# Design review: a minibinder for a cyanobacterial pentapeptide repeat protein

The target is a pentapeptide repeat-containing protein from Cyanobacteriota, possibly one domain of it.

Target sequence: MNTKELLSRYMAGQRDFSNLNLMAVNLRNMNLPGINLSGANLTKANLTRTNLTRANLKGAILSGANLTETSFTRANLTNANLSGTNLEMANLSQASLSGATLPDGIDPGQRSKLVQSH

The 85-residue starting binder: PSFEEIVEELLEELKKLPHKYAIQLFELFPKPDKETEKLVDEFKKNPEYDKEEVAKLHIKIFKYVYGEDKEMFKFLVEIVKEINQ

Predicted complex (target, then binder):
Amino acid sequence: MNTKELLSRYMAGQRDFSNLNLMAVNLRNMNLPGINLSGANLTKANLTRTNLTRANLKGAILSGANLTETSFTRANLTNANLSGTNLEMANLSQASLSGATLPDGIDPGQRSKLVQSH
Amino acid sequence: PSFEEIVEELLEELKKLPHKYAIQLFELFPKPDKETEKLVDEFKKNPEYDKEEVAKLHIKIFKYVYGEDKEMFKFLVEIVKEINQ
């Protein structure tokens, strides 16, 4: 599924995009609060300045995604794969990160802090 | 094509949007100021809207979000065409 198809369905009222292949999807600057992306493949997605507040990303594959200024406020990232991301540039306030694969380069203090934000 | 040519193509496609989809498109993007938010809210209440003025408001929002990025505006043209199909 490409960005055009995703946005068309979202504008038609669809909110469940779980388990879909959304590799390299471009969602830059978009407001998608509460969207269900659980188990979705978001490898190398552009999520720059994307509002994913309260999104369900449980088990999502975010490997290599651009998370610059992404809002994950109150999002569920349980068991998500965040390897190769710039996760430190995202807003993780009140996000759940239990079991998530974190990117390299997050120092021990930041990794501990991210895990504690459950 | 020039940025202005892309914007003119986008404007023509935006004028074709049904009221429902014009509302959803406003909700997808952040607004530059409270005056723009008020205009969007007034449009949501008024099904007898001026299609050209609403399309110009979308263009204002897109320029705020993306500047004069030709590739992003070409992408917006493709999204709106997909909705209009």

The site has a helical part, comprising target Thr3, Lys4, Leu7, Ser8, Tyr10, Met11 and Ala12, and a loop part, comprising target Asn26 and Arg28 through Leu32. All structures and binding outcomes here are computed, not measured. Each binder mutant is made from, and compared with, the template, meaning the best design so far.

## 1. Isoleucine 79 to leucine

In this model, changing isoleucine 79 to leucine appears to make binding far better. In helix 5, isoleucine touches target Leu7, while leucine also reaches Ser8, perhaps because branching farther from the backbone fits better. The salt bridge to target Lys4 passes from binder Glu78 to Glu82, and binder Tyr21 picks up target Ala12. This mutant becomes the template.

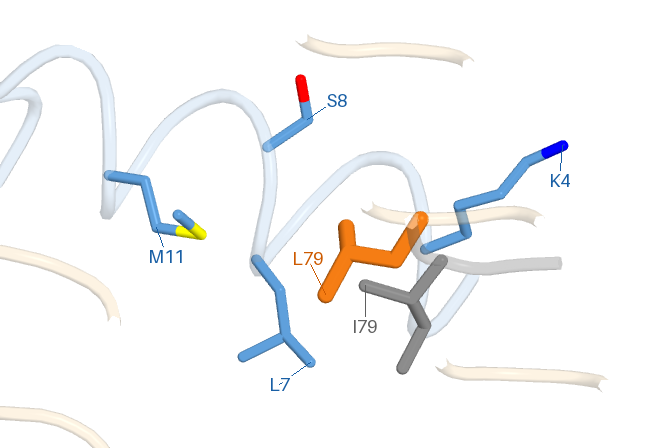
Isoleucine 79 (old side chain, gray) to leucine (new, orange), with target Lys4, Leu7, Ser8 and Met11 (blue). Throughout, dashed lines are the polar contacts of just the one model drawn; the text follows the consensus of the predictions, so the two can differ.

## 2. Valine 65 to methionine

Valine 65 to methionine versus the template gives a large predicted advantage to the template. Both side chains rest against target Asn29 from helix 4. Methionine finds no new partner, so its length may be hard to accommodate.

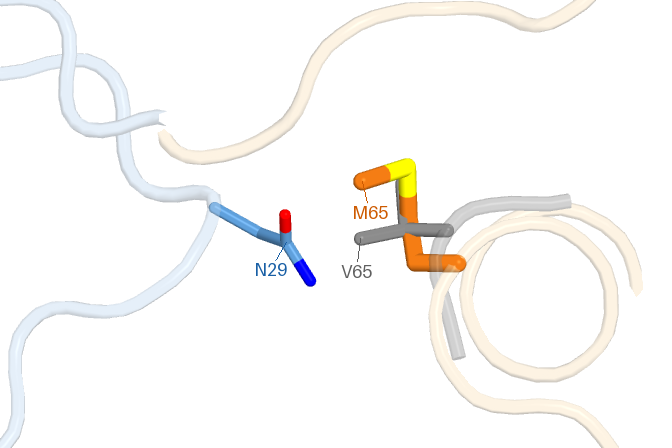
Valine 65 to methionine, with target Asn29.

## 3. Leucine 28 to aspartate

Upon mutation of leucine 28 to aspartate, the complex is predicted to form far less readily. In helix 2, leucine covers target Leu7, Tyr10 and Met11 and shares a backbone hydrogen bond with target Asn31. The mutant cannot be placed reliably, probably because burying a charge against this hydrophobic patch is costly.

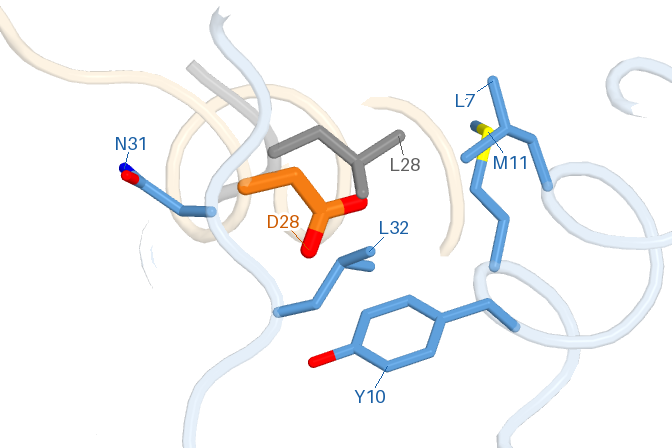
Leucine 28 to aspartate, overlaid on the template's pose, with target Leu7, Tyr10, Met11 and Asn31.

## 4. Glutamine 24 to alanine

Against the template, glutamine 24 to alanine wins on predicted affinity. This helix 2 position keeps its contact with target Met11 but gives up a hydrogen bond to target Arg15, while binder Met72 gains contact with target Arg28. Alanine's small size and preference for helices plausibly outweigh the lost bond. Ala24 joins the template.

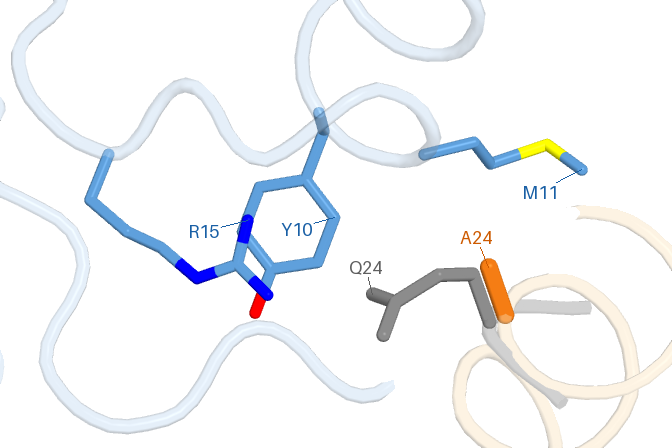
Glutamine 24 to alanine, with target Tyr10, Met11 and Arg15.

## 5. Alanine 24 to valine, proline 30 to asparagine

Together, alanine 24 to valine and proline 30 to asparagine leave modelled binding far worse. Valine still meets target Met11. In the binder's loop, proline only grazes target Asn29 and Asn31, whereas asparagine lies against target Asn29 and hydrogen-bonds to its backbone and that of target Arg49. However, binder Tyr21 loses target Ala12, and binder Tyr66 loses target Asn29 and its bond to the target Arg28 backbone. Neither mutation can be blamed alone.

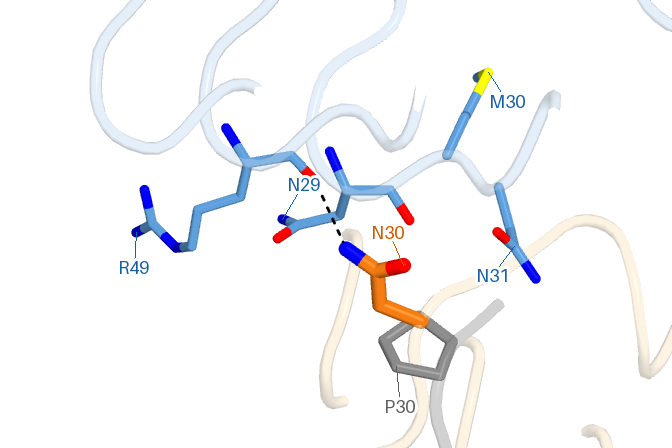
Proline 30 to asparagine, with target Asn29, Met30, Asn31 and Arg49.

## 6. Tyrosine 21 to phenylalanine, proline 30 to asparagine

Pairing tyrosine 21 to phenylalanine with proline 30 to asparagine hands the template a large predicted advantage. Position 21, in helix 2, keeps target Met11 but loses Ala12. Binder Asn30 only skims the target, and binder Met72 leaves target Arg28. Both mutants lacking the proline fare badly, so its rigidity may matter, though neither isolates it.

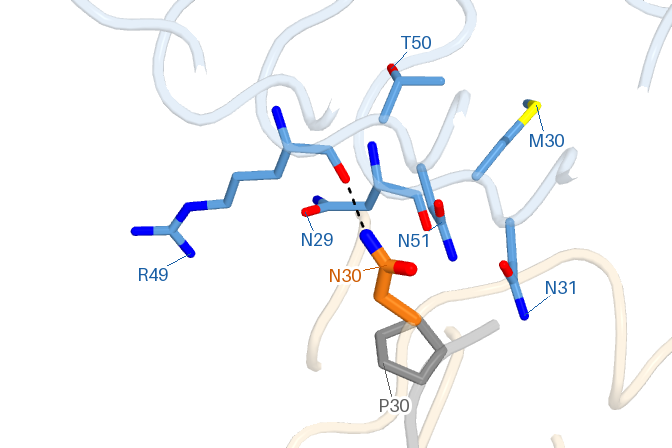
Proline 30 to asparagine, with target Asn29 through Asn31 and Arg49 through Asn51.

## 7. Valine 65 to methionine, with Ala24 present

Upon mutation of valine 65 to methionine in the current template, the complex is expected to form less readily. Methionine again reaches only target Asn29, and binder Met72 loses target Arg28. Losses on two templates suggest that a long side chain suits this spot poorly.

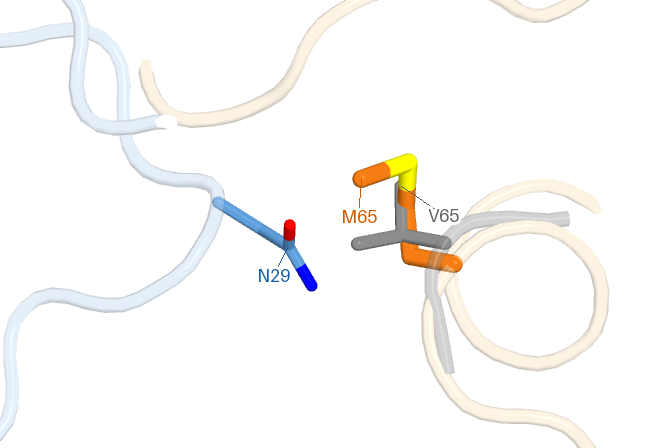
Valine 65 to methionine, beside target Asn29.

## 8. Alanine 24 to proline

Against the template, alanine 24 to proline loses on computed affinity. Both residues touch target Met11, so contacts do not explain the loss. Proline lacks a backbone amide hydrogen and may disturb helix 2.

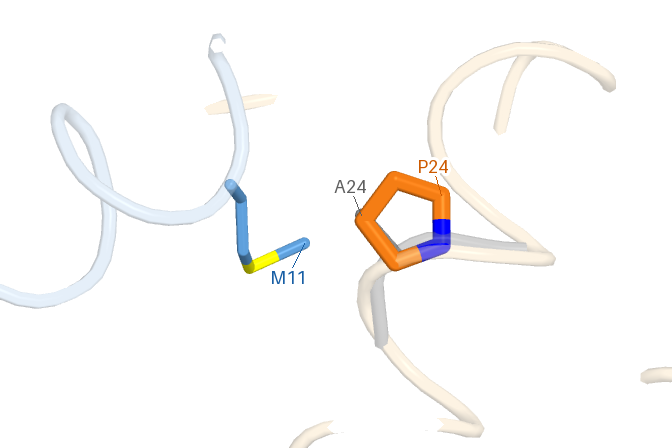
Alanine 24 to proline, with target Met11.

## 9. Tyrosine 21 to leucine

In this model, tyrosine 21 to leucine appears to weaken binding. Tyrosine lies across target Met11 and Ala12, while leucine hardly reaches Met11, and binder Met72 also loses target Arg28. The ring probably supplies reach and surface that leucine lacks.

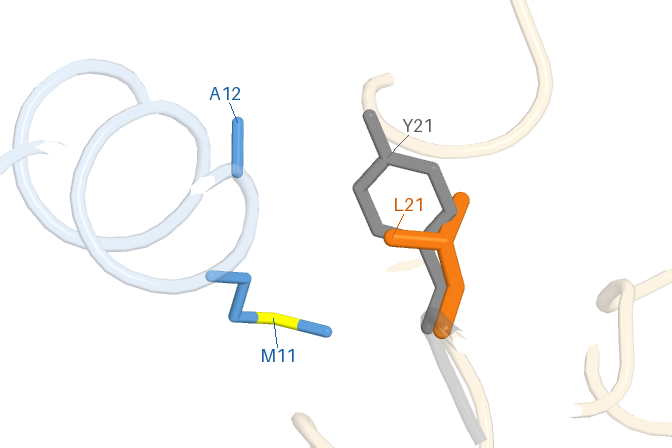
Tyrosine 21 to leucine, with target Met11 and Ala12.

## 10. Glutamate 82 to lysine

Glutamate 82 to lysine versus the template is a tie in predicted binding. From helix 5, glutamate forms a salt bridge with target Lys4; lysine pairs with target Glu5 instead and touches Lys4 and Ser8. One bridge seems to replace the other, although binder Phe29 loses its backbone hydrogen bond to target Asn31. The template keeps glutamate.

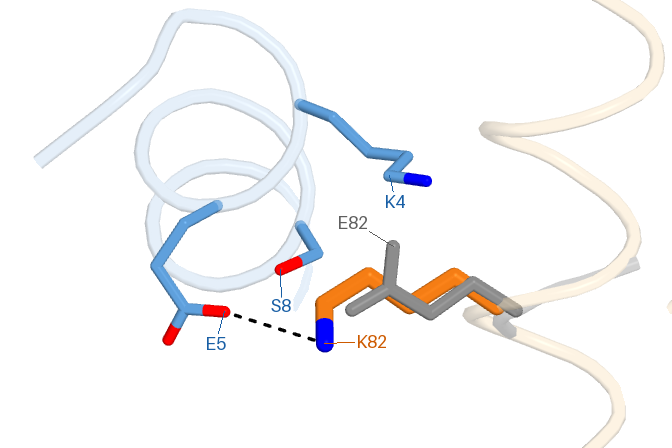
Glutamate 82 to lysine, with target Lys4, Glu5 and Ser8.

## 11. Valine 65 to asparagine

Upon mutation of valine 65 to asparagine, the modelled complex forms about as readily. Asparagine, close to valine in size, keeps the contact with target Asn29 and adds hydrogen bonds to it. These may be offset as binder Phe29 loses its bond to target Asn31 and binder Met72 leaves target Arg28. Valine stays.

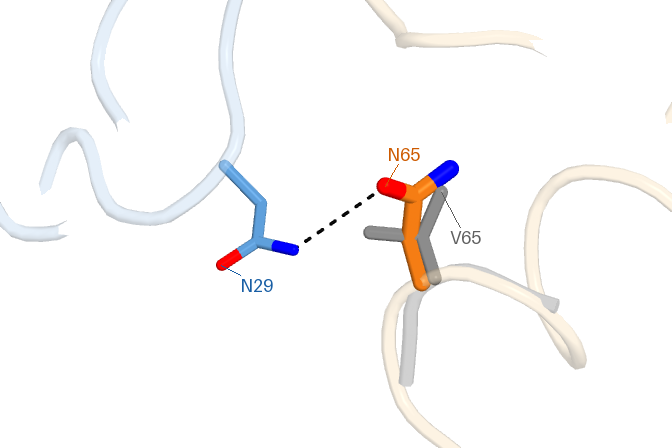
Valine 65 to asparagine, with target Asn29.

## 12. Alanine 24 to lysine

Against the template, alanine 24 to lysine loses heavily on predicted affinity. Lysine still touches target Met11 and adds a hydrogen bond to its backbone, but binder Tyr21 loses target Ala12. These small shifts hardly explain the drop; a long, charged side chain may crowd the hydrophobic contact.

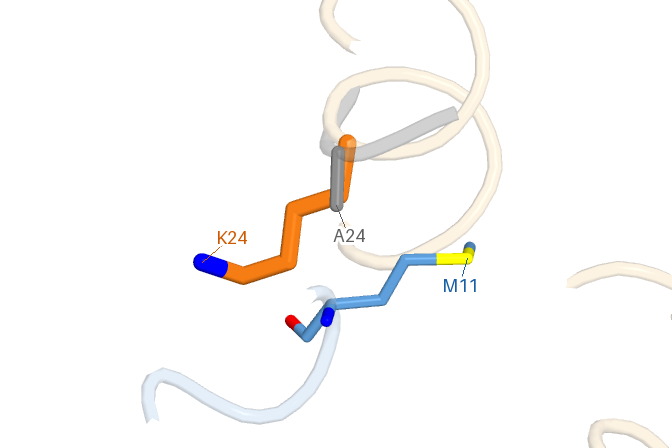
Alanine 24 to lysine, with target Met11.

## 13. Aspartate 69 to leucine

Changing aspartate 69 to leucine leaves modelled binding worse. The aspartate, in a binder loop, forms a salt bridge with target Arg28, whereas leucine finds no stable partner. Binder Tyr66 also loses its packing and hydrogen bond with that arginine, suggesting that the bridge organizes this corner.

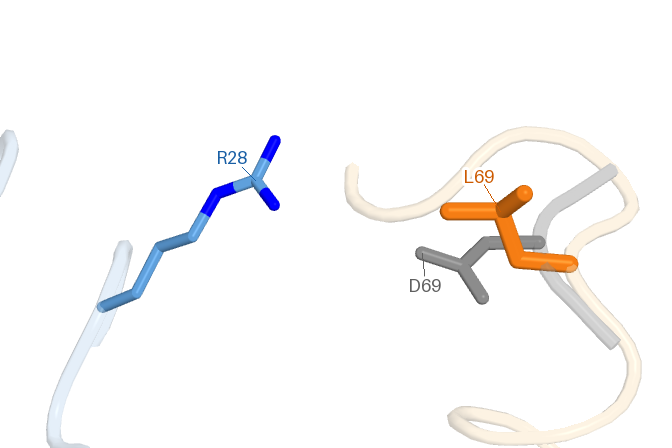
Aspartate 69 to leucine, with target Arg28.

## 14. Alanine 24 to phenylalanine, glutamate 78 to asparagine

Combining alanine 24 to phenylalanine with glutamate 78 to asparagine gives the template a large predicted advantage. Beforehand, the alanine sits against target Met11 and the glutamate, in helix 5, only brushes target Lys4. No dependable arrangement emerges for the mutant. Crowding at position 24 is plausible, but the two effects cannot be separated.

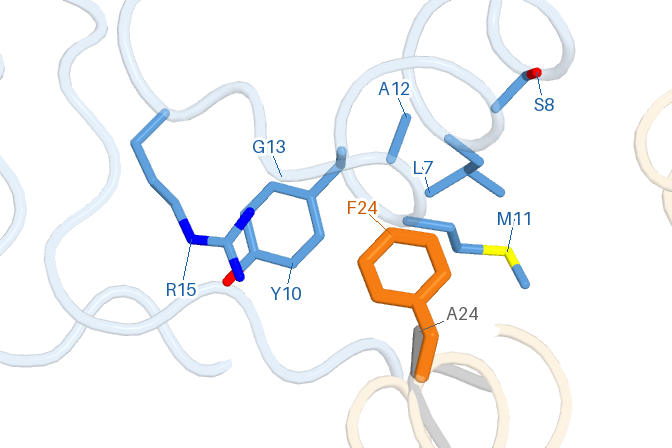
Alanine 24 to phenylalanine, overlaid on the template's pose, with target residues including Tyr10, Met11, Ala12 and Arg15.

## 15. Phenylalanine 75 to valine

Upon mutation of phenylalanine 75 to valine, the complex is predicted to form about as readily. The helix 5 ring spans target Thr3, Lys4 and Leu7; valine reaches only Lys4. Binder Tyr21, Met72 and Glu82 also shed some packing. Perhaps in compensation, binder Leu79 gains target Met11 and the binder Val65 backbone bonds to target Asn29. The template is unchanged.

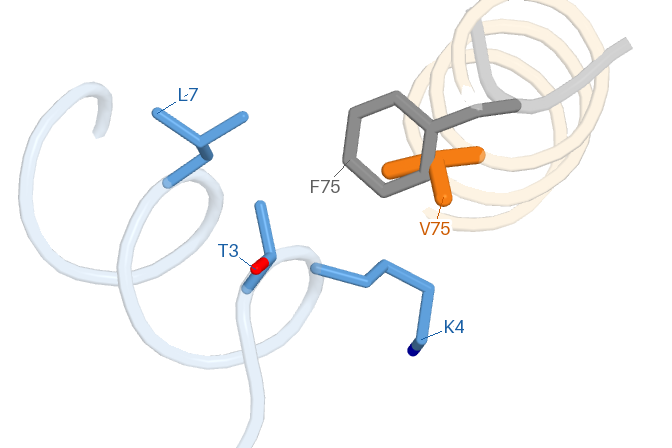
Phenylalanine 75 to valine, with target Thr3, Lys4 and Leu7.

## 16. Phenylalanine 75 to methionine, isoleucine 83 to lysine

Against the template, phenylalanine 75 to methionine with isoleucine 83 to lysine wins on predicted affinity. Methionine keeps target Lys4 and Leu7 but releases Thr3. Further along helix 5, isoleucine touches only target Met11; lysine retains that contact, lies along target Ser8 and hydrogen-bonds to its side chain and backbone. Its nonpolar stem and charged tip seem suited to this mixed surface.

Binder Leu79 gains target Met11 and binder Glu82 bonds to target Ser8, while binder Tyr21, Met72 and Glu82 lose some packing. Neither mutation earns sole credit, and both enter the template.

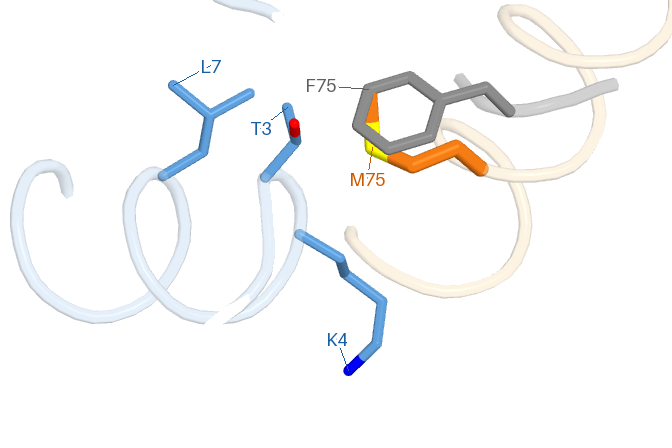
Phenylalanine 75 to methionine, with target Thr3, Lys4 and Leu7.

## 17. Leucine 28 to tyrosine, tyrosine 66 to phenylalanine

In this model, leucine 28 to tyrosine with tyrosine 66 to phenylalanine appears to worsen binding. Position 28 keeps its partners, position 66 in helix 4 stays against target Arg28, and the binder Val65 backbone gains a bond to target Asn29. However, binder Tyr21 and Ala24 leave target Met11, and binder Phe29 loses its bond to target Asn31. The bulkier residue 28 may lift helix 2 away, though either mutation could be responsible.

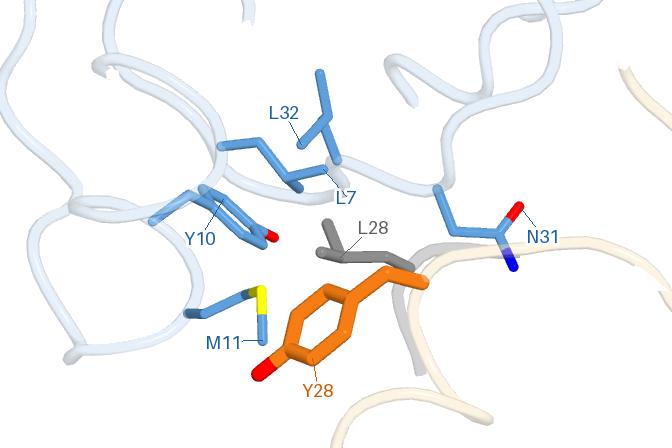
Leucine 28 to tyrosine, with target Leu7, Tyr10, Met11 and Asn31.

## The best design and what the target wants

Mutant 16, carrying Ala24, Met75, Leu79 and Lys83, ranks highest and is predicted to bind far better than the start.

Its sequence: PSFEEIVEELLEELKKLPHKYAIALFELFPKPDKETEKLVDEFKKNPEYDKEEVAKLHIKIFKYVYGEDKEMFKMLVELVKEKNQ

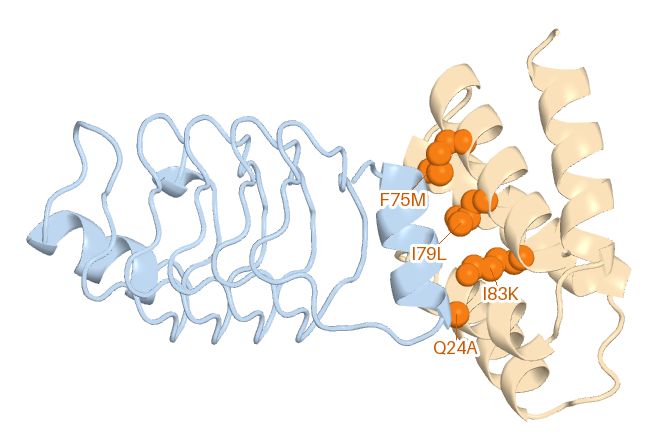
The final complex, with the target pale blue, the binder pale orange and side chains that differ from the start as orange spheres.

The predictions favor a close hydrophobic fit around target Leu7, Tyr10 and Met11, supplied by binder leucines 25, 28 and 79, tyrosine 21 and a small alanine at 24. Binder position 75 need not be aromatic, and methionine there does well alongside a lysine at 83 that reaches target Ser8. Either glutamate or lysine at binder position 82 finds a salt bridge.

Along the target loop, they favor binder Asp69 and Tyr66 against target Arg28, a compact residue at 65 beside target Asn29, and backbone hydrogen bonds from binder residues 27 to 29 to target Asn31. In the binder, they disfavor aspartate at 28, long side chains or proline at 24, methionine at 65 and leucine at 21 or 69. Replacing binder Pro30 also looks risky, although that evidence comes only from double mutants.